A glutamate on one helix of TorD, a molecular chaperone from Salmonella enterica, sits at the centre of the site this nanobody faces. Beside it lie a hydrophobic patch, a short exposed strand and the aromatic rings of a histidine and a phenylalanine.

Target sequence: MIKQPALAQEQYACVYAWLALLEQKIAALSLRQDAQLELAADFCGLFLMTDKKSALPYASQYPQQEPGMIKHLLLEAGMEVNDDFKEPADHLAIYLELLSHLHFSLGESFQQRRMNKLRQKTLSSLLEWLPEFTNNCLKHDPYGFYAALSQLLLAIVRFDDGKEDLSIVAVE

Starting nanobody: EVQLQASGGGLVQAGGSLRLSCAASRSLSSFPIMGWYRQAPGKQRELVASIGRLALKFYPDSVKGRFAISRDNAENTVYLQMNSLKPEDTAVYYCNTIDFGGQQFWGQGTQVTVSS

This is the structural model for those sequences.
């Protein structure tokens, strides 16, 4: 059994801190009479409006070393985009659902090892632009709910990236 | 707790088609991924299709182009359309899902038999 407790502990500390912040933001919303409308307006301004005070959730909106890598990753992983999904194939949702599919691969077969390498490549591709996306959320989210959520997401993705051989190091 | 009810199996000639159904006892919005597995006698259970809540479907090469997974949220049902069936597709087919807490749920199997 081989573990990296110091690195994992720092990553857990980050995740729990962001979860505590999110819980407090949700609690504060329960005291507002129009919280649903306020959150919907913030969502539209951040993620749907094409202006300089947005944080559009597509990789093509941000500088990348390897543009278009997500298309290659989807093909390599054997994935098809649903016909009723109306966003571009480089949308954040695509990355997250791909990672979800790759994580549900279990065992140590050759296919599972291949899926773990695809997970690592997907995390690297996402991390080329996710930090700038989350920074834009911090700058432009008026209430800060989506900013806190995006920071939690970034922390989780960085934690996942730090566990490069999950299928190999898991002993229990 | 969720109950999954799989149905639609049967005997079919090679080249034929079948449609499997998996009805869930609660809203499909509770499940980030749902899938179909199969197990032939003496073989390990294998994934043959999965569908994400939002954007992505997966098929292994052995069934890609022949099988199609879909969701009907109004009916709380996931379907597997199986076309161009081959004798090697003969197996017990199981639907499964995972909730947001990571707990897996399995349906009862439905037998698919493809005669040559």
């Amino acid at each position: 059994m081989i573990k990296q407790p110091a690195l994992a502990q720092e990553q857990y500390a980050c995740v729990y801190a962001w979860l505590a912040l999110l819980e407090q933001k949700i609690a504060a919303l329960s005291l507002r009479q129009d919280a649903q409308l306020e959150l919907a307006a913030d969502f539209c301004g951040l993620f749907l409006m094409t202006d300089k005070k947005s944080a559009l959730p597509y990789a093509s909106q941000y500088p990348q070393q390897e543009p278009g890598m997500i298309k290659h990753l989807l093909l390599e992983a054997g994935m098809e985009v649903n016909d009723d999904f109306k966003e571009p194939a480089d949308h954040l949702a695509i990355y997250l659902e791909l990672l979800s599919h790759l994580h549900f691969s279990l065992g140590e077969s050759f296919q599972q090892r291949r899926m773990n390498k695809l997970r690592q490549k997907t995390l690297s591709s996402l991390l080329e632009w996710l930090p700038e996306f989350t920074n834009n959320c911090l700058k432009h989210d008026p209430y800060g709910f989506y900013a806190a959520l995006s920071q939690l997401l970034l922390a989780i993705v960085r934690f996942d990236d730090g566990k490069e051989d999950l299928s190999i190091v898991a002993v229990e | 707790e969720v109950q999954l009810q799989a149905s639609g199996g049967g005997l079919v000639q090679a080249g034929g088609s079948l449609r499997l159904s998996c009805a869930a006892s609660r809203s499909l919005s509770s499940f980030p991924i749902m899938g179909w597995y199969r197990q032939a006698p003496g073989k390990q259970r294998e994934l043959v299709a999965s569908i994400g809540r939002l954007a992505l479907k997966f098929y292994p090469d052995s069934v890609k182009g022949r099988f199609a997974i879909s969701r009907d949220n109004a009916e709380n049902t996931v379907y597997l359309q199986m076309n161009s069936l081959k004798p090697e597709d003969t197996a017990v087919y199981y639907c499964n899902t995972i909730d947001f807490g990571g707990q897996q749920f399995w349906g009862q199997g439905t037998q698919v038999t493809v005669s040559s």

All structures and outcomes here are computed, with each sequence change judged from a predicted complex and nothing measured. Numbering runs sequentially along each chain and follows no antibody scheme.

The glutamate is target E97, which hydrogen bonds to the backbone of binder R53, L54, A55 and L56 in CDR2. Binder A55 and K57 pair backbone to backbone with target N82 and E80, while binder I33 and I98 rest against target F104. Each variant is made from the best design so far, called the parent, and compared with it. All replacements are in the binder.

S50D+F58N: probably a neutral change for predicted binding. Binder position 50 only grazes target H101, as either serine or aspartate. At 58, the phenylalanine lies against target G78 and M79, whereas the smaller, polar asparagine meets M79 and H101. One contact is traded for another, and the starting design remains the parent.

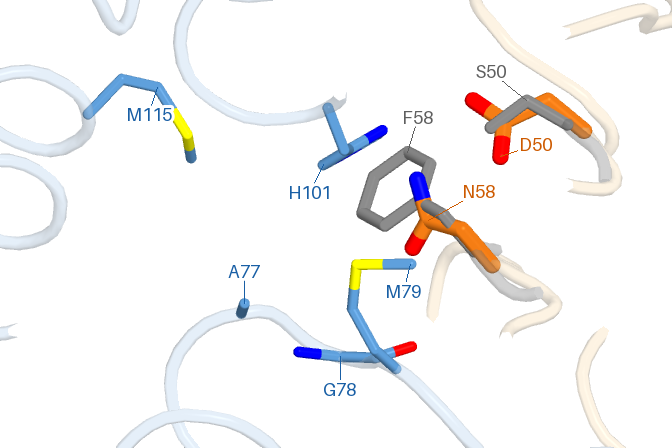
F58N and S50D near target G78, M79 and H101, with old side chains in gray, new ones in orange and target residues in blue. Each close-up shows one of several predicted models, with close polar atoms joined by dashes; the text counts only contacts that most of the models share.

In this model, K57E+I98H appears to leave the binder no better or worse at binding TorD. Binder E57 keeps the backbone pairing with target E80 and the contact with N82, although it brings a like charge close to E80. Binder H98 rests on target F104 as the isoleucine does. Elsewhere, binder Y37 and Y59 gain hydrogen bonds to target E108 and G78, and binder L54 loses its bond to N82. The tolerated charge reversal suggests that position 57 works largely through its backbone. Neither replacement is kept.

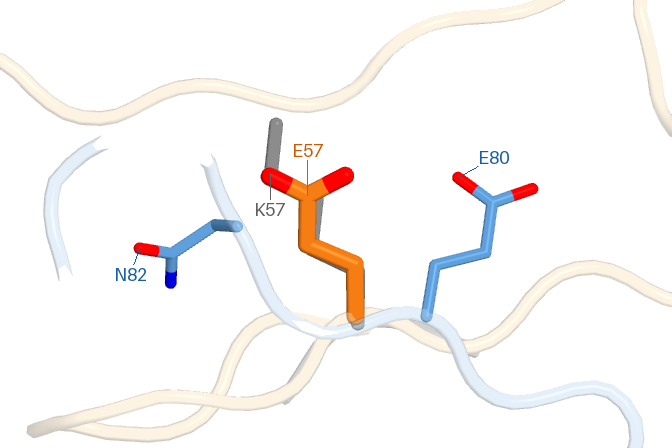
K57E beside target E80 and N82.

The binder with L56V+K57S is expected to bind less avidly than the parent. In the parent, L56 reaches into the patch formed by target L74, M79, V81 and L98. Valine is shorter and probably fills it less well, while serine at 57 offers little to lay against target N82. The variant has no reliable predicted placement, so its contacts cannot confirm either idea.

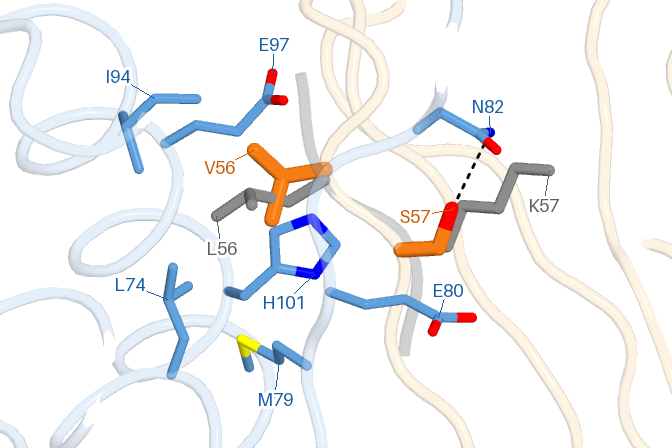
L56V and K57S among target L74, M79, E80, N82, I94 and E97.

R53K+Y59F: likely neutral, according to the prediction. Binder K53 preserves both the positive charge and the backbone hydrogen bond to target E97. Binder F59 lies against target E80 just as the tyrosine does, so the hydroxyl seems dispensable here. The parent is unchanged.

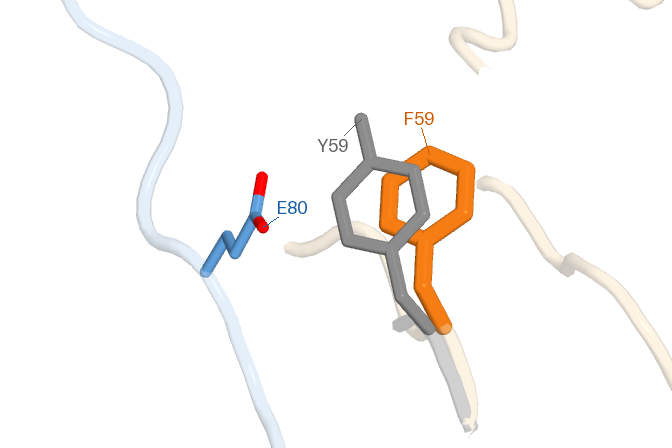
Y59F next to target E80.

As modelled, A55Y+K57I leaves the binder far worse at binding. The parent's A55 sits against target F85, with its backbone bonded to both N82 and E97, and a tyrosine may be too bulky for so enclosed a spot. Isoleucine, which branches close to the backbone, could also disturb the fit at 57. No dependable complex emerges, and the two effects cannot be separated.

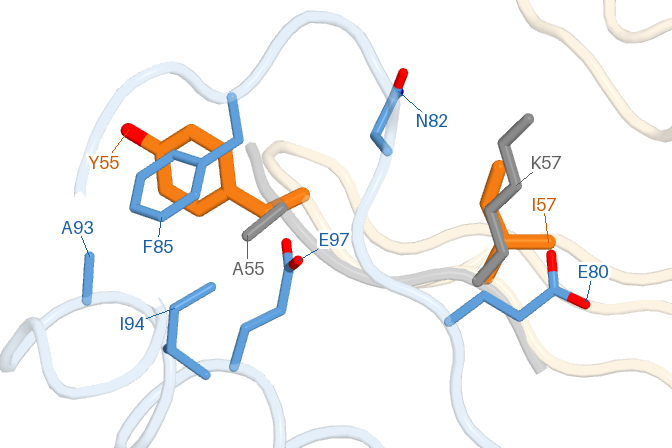
A55Y and K57I with target E80, N82, F85, A93 and E97.

With I33P+L56G, the binder is predicted to bind much less avidly than the parent, and the model cannot place it with confidence. Glycine removes the whole side chain that occupies the target's hydrophobic patch. Proline constrains CDR1 where binder I33 touches target H101 and F104. The emptied patch is a plausible cause, though the proline may contribute.

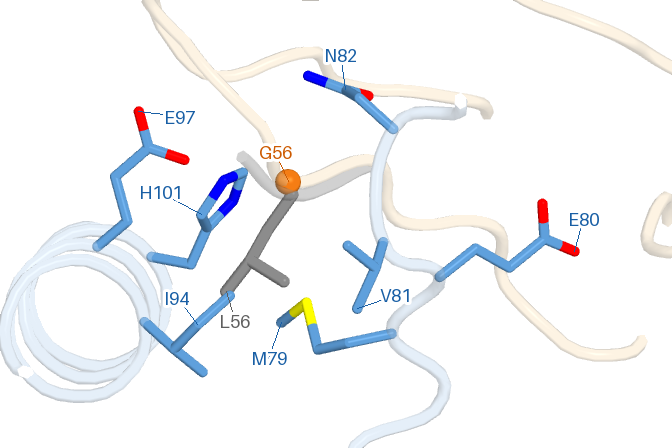
L56G, laid onto the parent's pose, near target M79, V81, I94 and E97.

K57L+Y59R: probably no change in predicted binding. Binder L57 retains the backbone pairing with target E80 and lies against both E80 and N82. Binder R59 exchanges ring packing for a salt bridge with E80, and binder L54 loses its hydrogen bond to target N82. The salt bridge brings no net benefit in this pair, perhaps because surface charges are already well solvated. The variant is set aside.

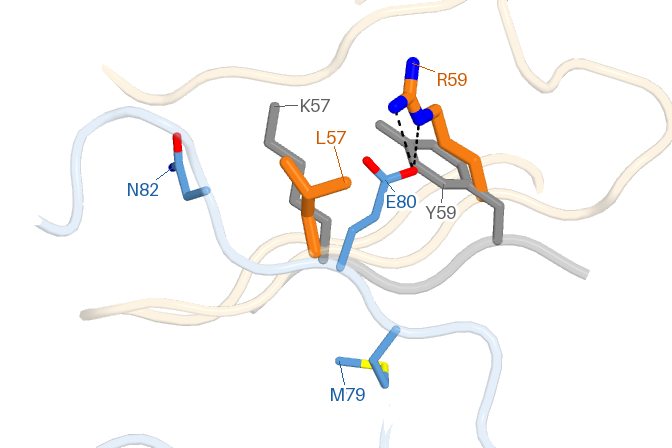
K57L and Y59R along target M79, E80 and N82.

In the model, L54S+A55P appears to make binding far weaker. Both binder positions use their backbone to hydrogen bond with target N82 and E97. Proline has no amide hydrogen to donate and restricts the shape of the turn, while serine removes hydrophobic bulk next door. Disruption of the turn is a reasonable inference, but there is no trustworthy pose to check it against.

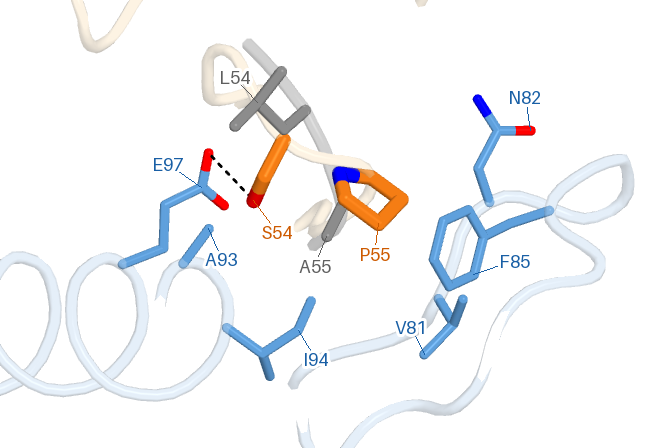
A55P and L54S near target N82, F85, A93 and E97.

The binder carrying G52T+L56I should, by prediction, bind far less avidly than the parent. Binder G52 barely reaches target E97 and H101, but a side chain there may crowd the helix or strain the loop. Isoleucine at 56 is as hydrophobic as leucine but branches earlier, so shape may matter in the patch. The placement is again uncertain, and either replacement could be responsible.

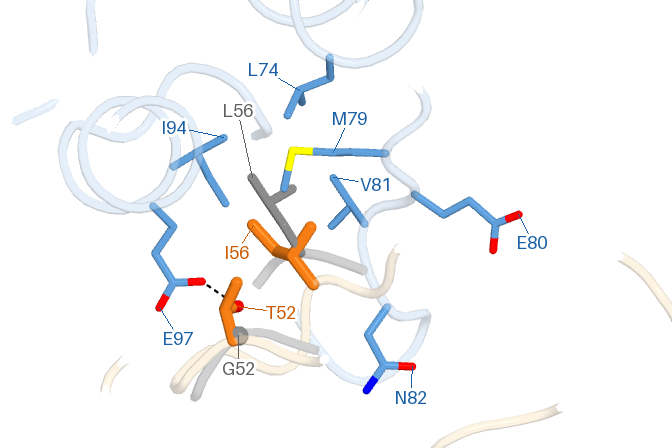
L56I and G52T with target L74, M79, V81, I94 and E97.

A55G+K57I: probably a worse binder in the computed comparison. Glycine gives up the methyl group that touches target F85 and makes the turn more flexible. No reliable pose is available to show the consequences. Because K57I also accompanies A55Y, these results cannot distinguish a need for alanine at 55 from a dislike of isoleucine at 57.

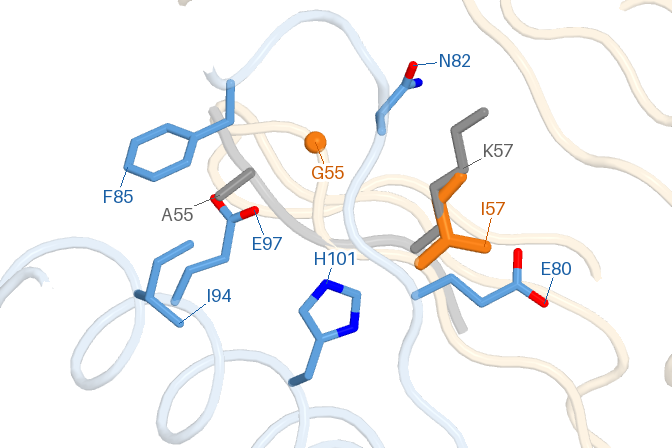
A55G and K57I beside target E80, N82, F85 and E97.

In this model, K57L+Q104Y appears to leave the binder better at binding. Binder L57 keeps the lysine's contacts with target E80 and N82. In CDR3, binder Q104 brushes target L106, whereas the tyrosine brushes target F104. Binder I33 loses its contact with target H101, and binder L54 its bond to N82, so the contacts do not explain the gain. The earlier neutral pair containing K57L hints at a role for the tyrosine without isolating it. This variant becomes the parent.

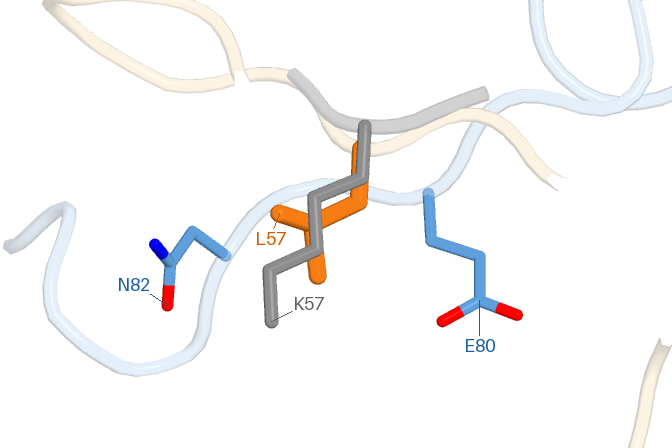
K57L against target E80 and N82.

The binder with L54F+F58Y is expected to bind about as avidly as its new parent. Binder F54 keeps the backbone bond to target E97 and adds packing against that residue. Binder Y58 touches target G78, M79 and H101, as F58 does in this parent. Both larger side chains seem to fit, but the pair offers no advantage and is not carried forward.

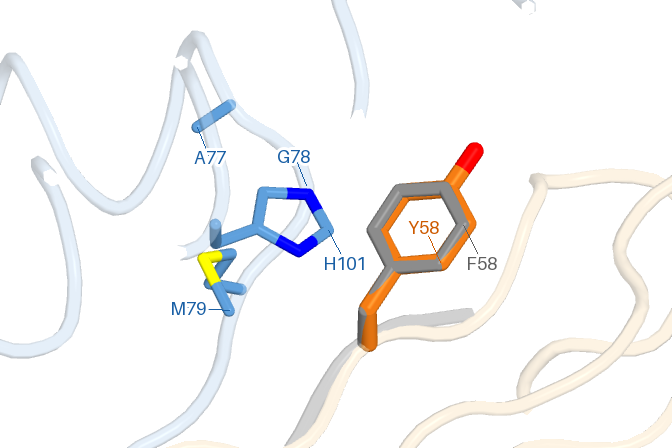
F58Y near target A77, G78, M79 and H101.

I33K+L54I: probably a better binder, as computed. Binder K33 rests on target F104 like the isoleucine before it, presumably through the hydrocarbon part of its side chain. Binder I54 retains the backbone bond to target E97 and now also nestles against F85, A93 and E97. That added packing is the most visible explanation, although the lysine may share the credit. Both replacements pass into the parent.

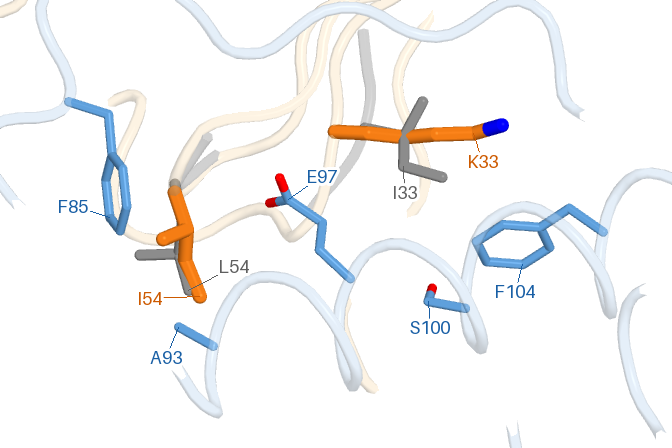
L54I and I33K with target F85, A93, E97 and F104.

As modelled, I54D+Y59K leaves the binder far worse at binding. Binder D54 still makes the backbone bond, but it loses the packing on target F85, A93 and E97 and puts a negative charge beside E97. Binder K59 swaps ring packing for a salt bridge with target E80. Since a similar bridge is tolerated with Y59R, the aspartate is the likelier culprit.

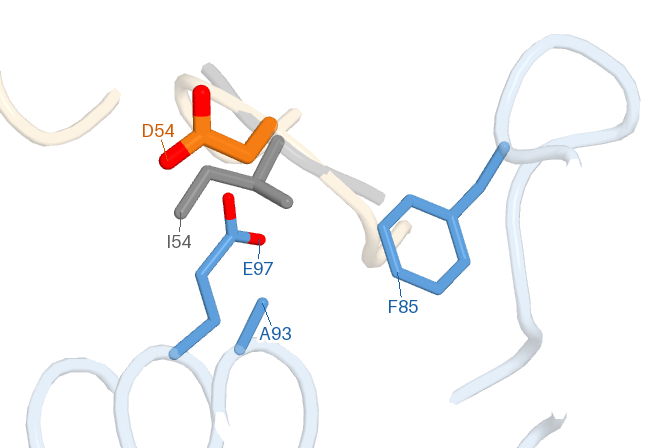
I54D near target F85, A93 and E97.

With P32I+F58Y, the binder is predicted to bind more avidly than the parent. Binder P32 only skims target E97, whereas I32 settles on target F104. Binder Y58 adds target A77 and F110 to its contacts with G78, M79 and H101. Binder K33 shifts from F104 to a hydrogen bond with H101, and binder Y104 now lies against target F104 and E108, although binder I54 loses touch with target A93. F58Y brings no gain when paired with L54F, so the benefit may come from I32 or from the combination. This variant becomes the parent.

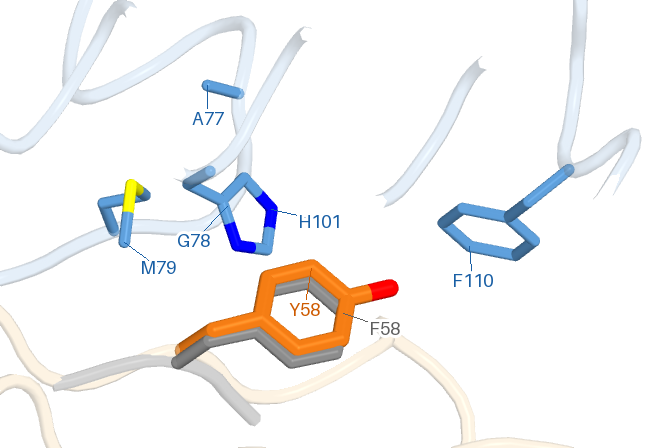
F58Y among target A77, G78, M79, H101 and F110.

R53D+Y59L: probably a loss in predicted binding. Binder D53 keeps the backbone bond to target E97, and binder L59 keeps the parent's backbone pairing with target G78 but no longer lies against E80. That lost contact may matter, as may an added negative charge in a loop that faces acidic residues. The parent stays.

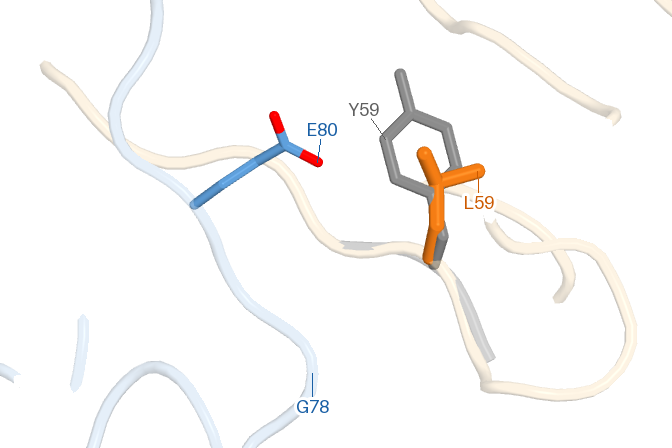
Y59L beside target G78 and E80.

In this model, G52R+L56V appears to leave the binder far worse at binding. Binder R52 gains a salt bridge with target E97, a hydrogen bond to S100 and packing that extends to H101. However, binder V56 touches only target M79 and E97, losing L74, V81, I94 and L98 along with its backbone bond to E97. Binder R53 also loses its bond to E97, and binder K33 its bond to H101. The new polar contacts apparently cannot make up for an underfilled patch, and the arginine may itself displace the loop.

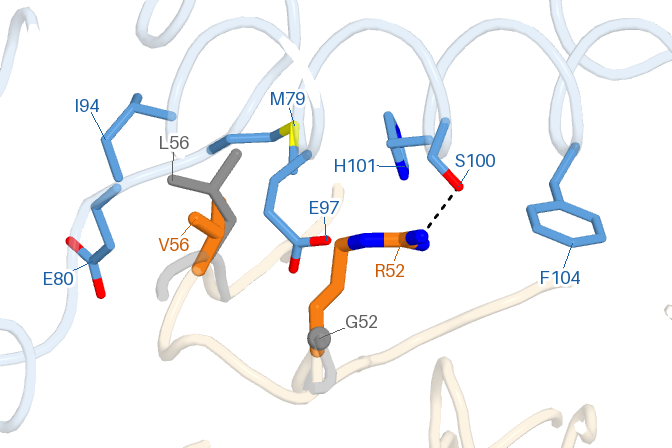
L56V and G52R with target M79, I94, E97, S100 and H101.

The best design overall is the P32I+F58Y variant, which carries P32I+I33K+L54I+K57L+F58Y+Q104Y relative to the start. It is predicted to bind far better than the starting nanobody, and its interface is modelled with confidence.

Final sequence: EVQLQASGGGLVQAGGSLRLSCAASRSLSSFIKMGWYRQAPGKQRELVASIGRIALLYYPDSVKGRFAISRDNAENTVYLQMNSLKPEDTAVYYCNTIDFGGQYFWGQGTQVTVSS

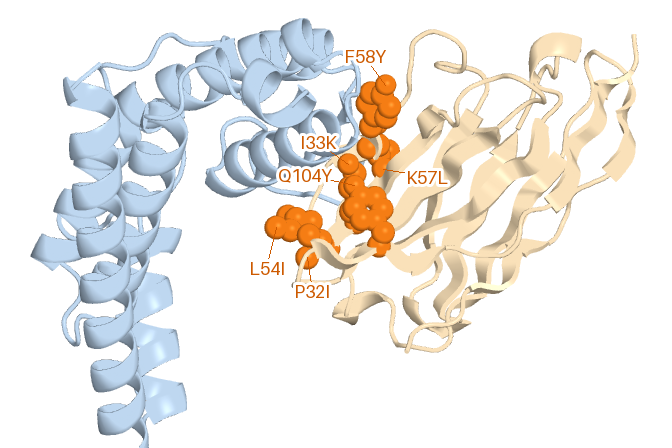
The final complex, with the target in pale blue, the binder in pale orange and side chains that differ from the start as orange spheres.

The predictions favor a CDR2 whose backbone wraps target E97 through binder positions 53 to 56 and pairs with target N82, E80 and G78 through positions 55, 57 and 59. They favor leucine at 56, filling the patch of target L74, M79, V81, I94 and L98, since every variant with valine, isoleucine or glycine there fares worse. Glycine at 52 and alanine at 55 are the safest choices, though all this evidence comes from paired replacements. Position 54 suits a hydrophobic side chain, with isoleucine reaching target F85, and tyrosine at 58 covers the surface around target M79 and H101.

Around target F104, the favored arrangement is binder I32, I98 and Y104, with binder K33 hydrogen bonding to target H101 and binder Y37 and Y104 to target E108. There is more latitude at 57, which accepts lysine, glutamate or leucine, and at 59, which accepts an aromatic ring or arginine. The predictions argue against acidic residues at 53 and 54, proline or bulk at 55, and any salt bridge gained at the expense of hydrophobic packing.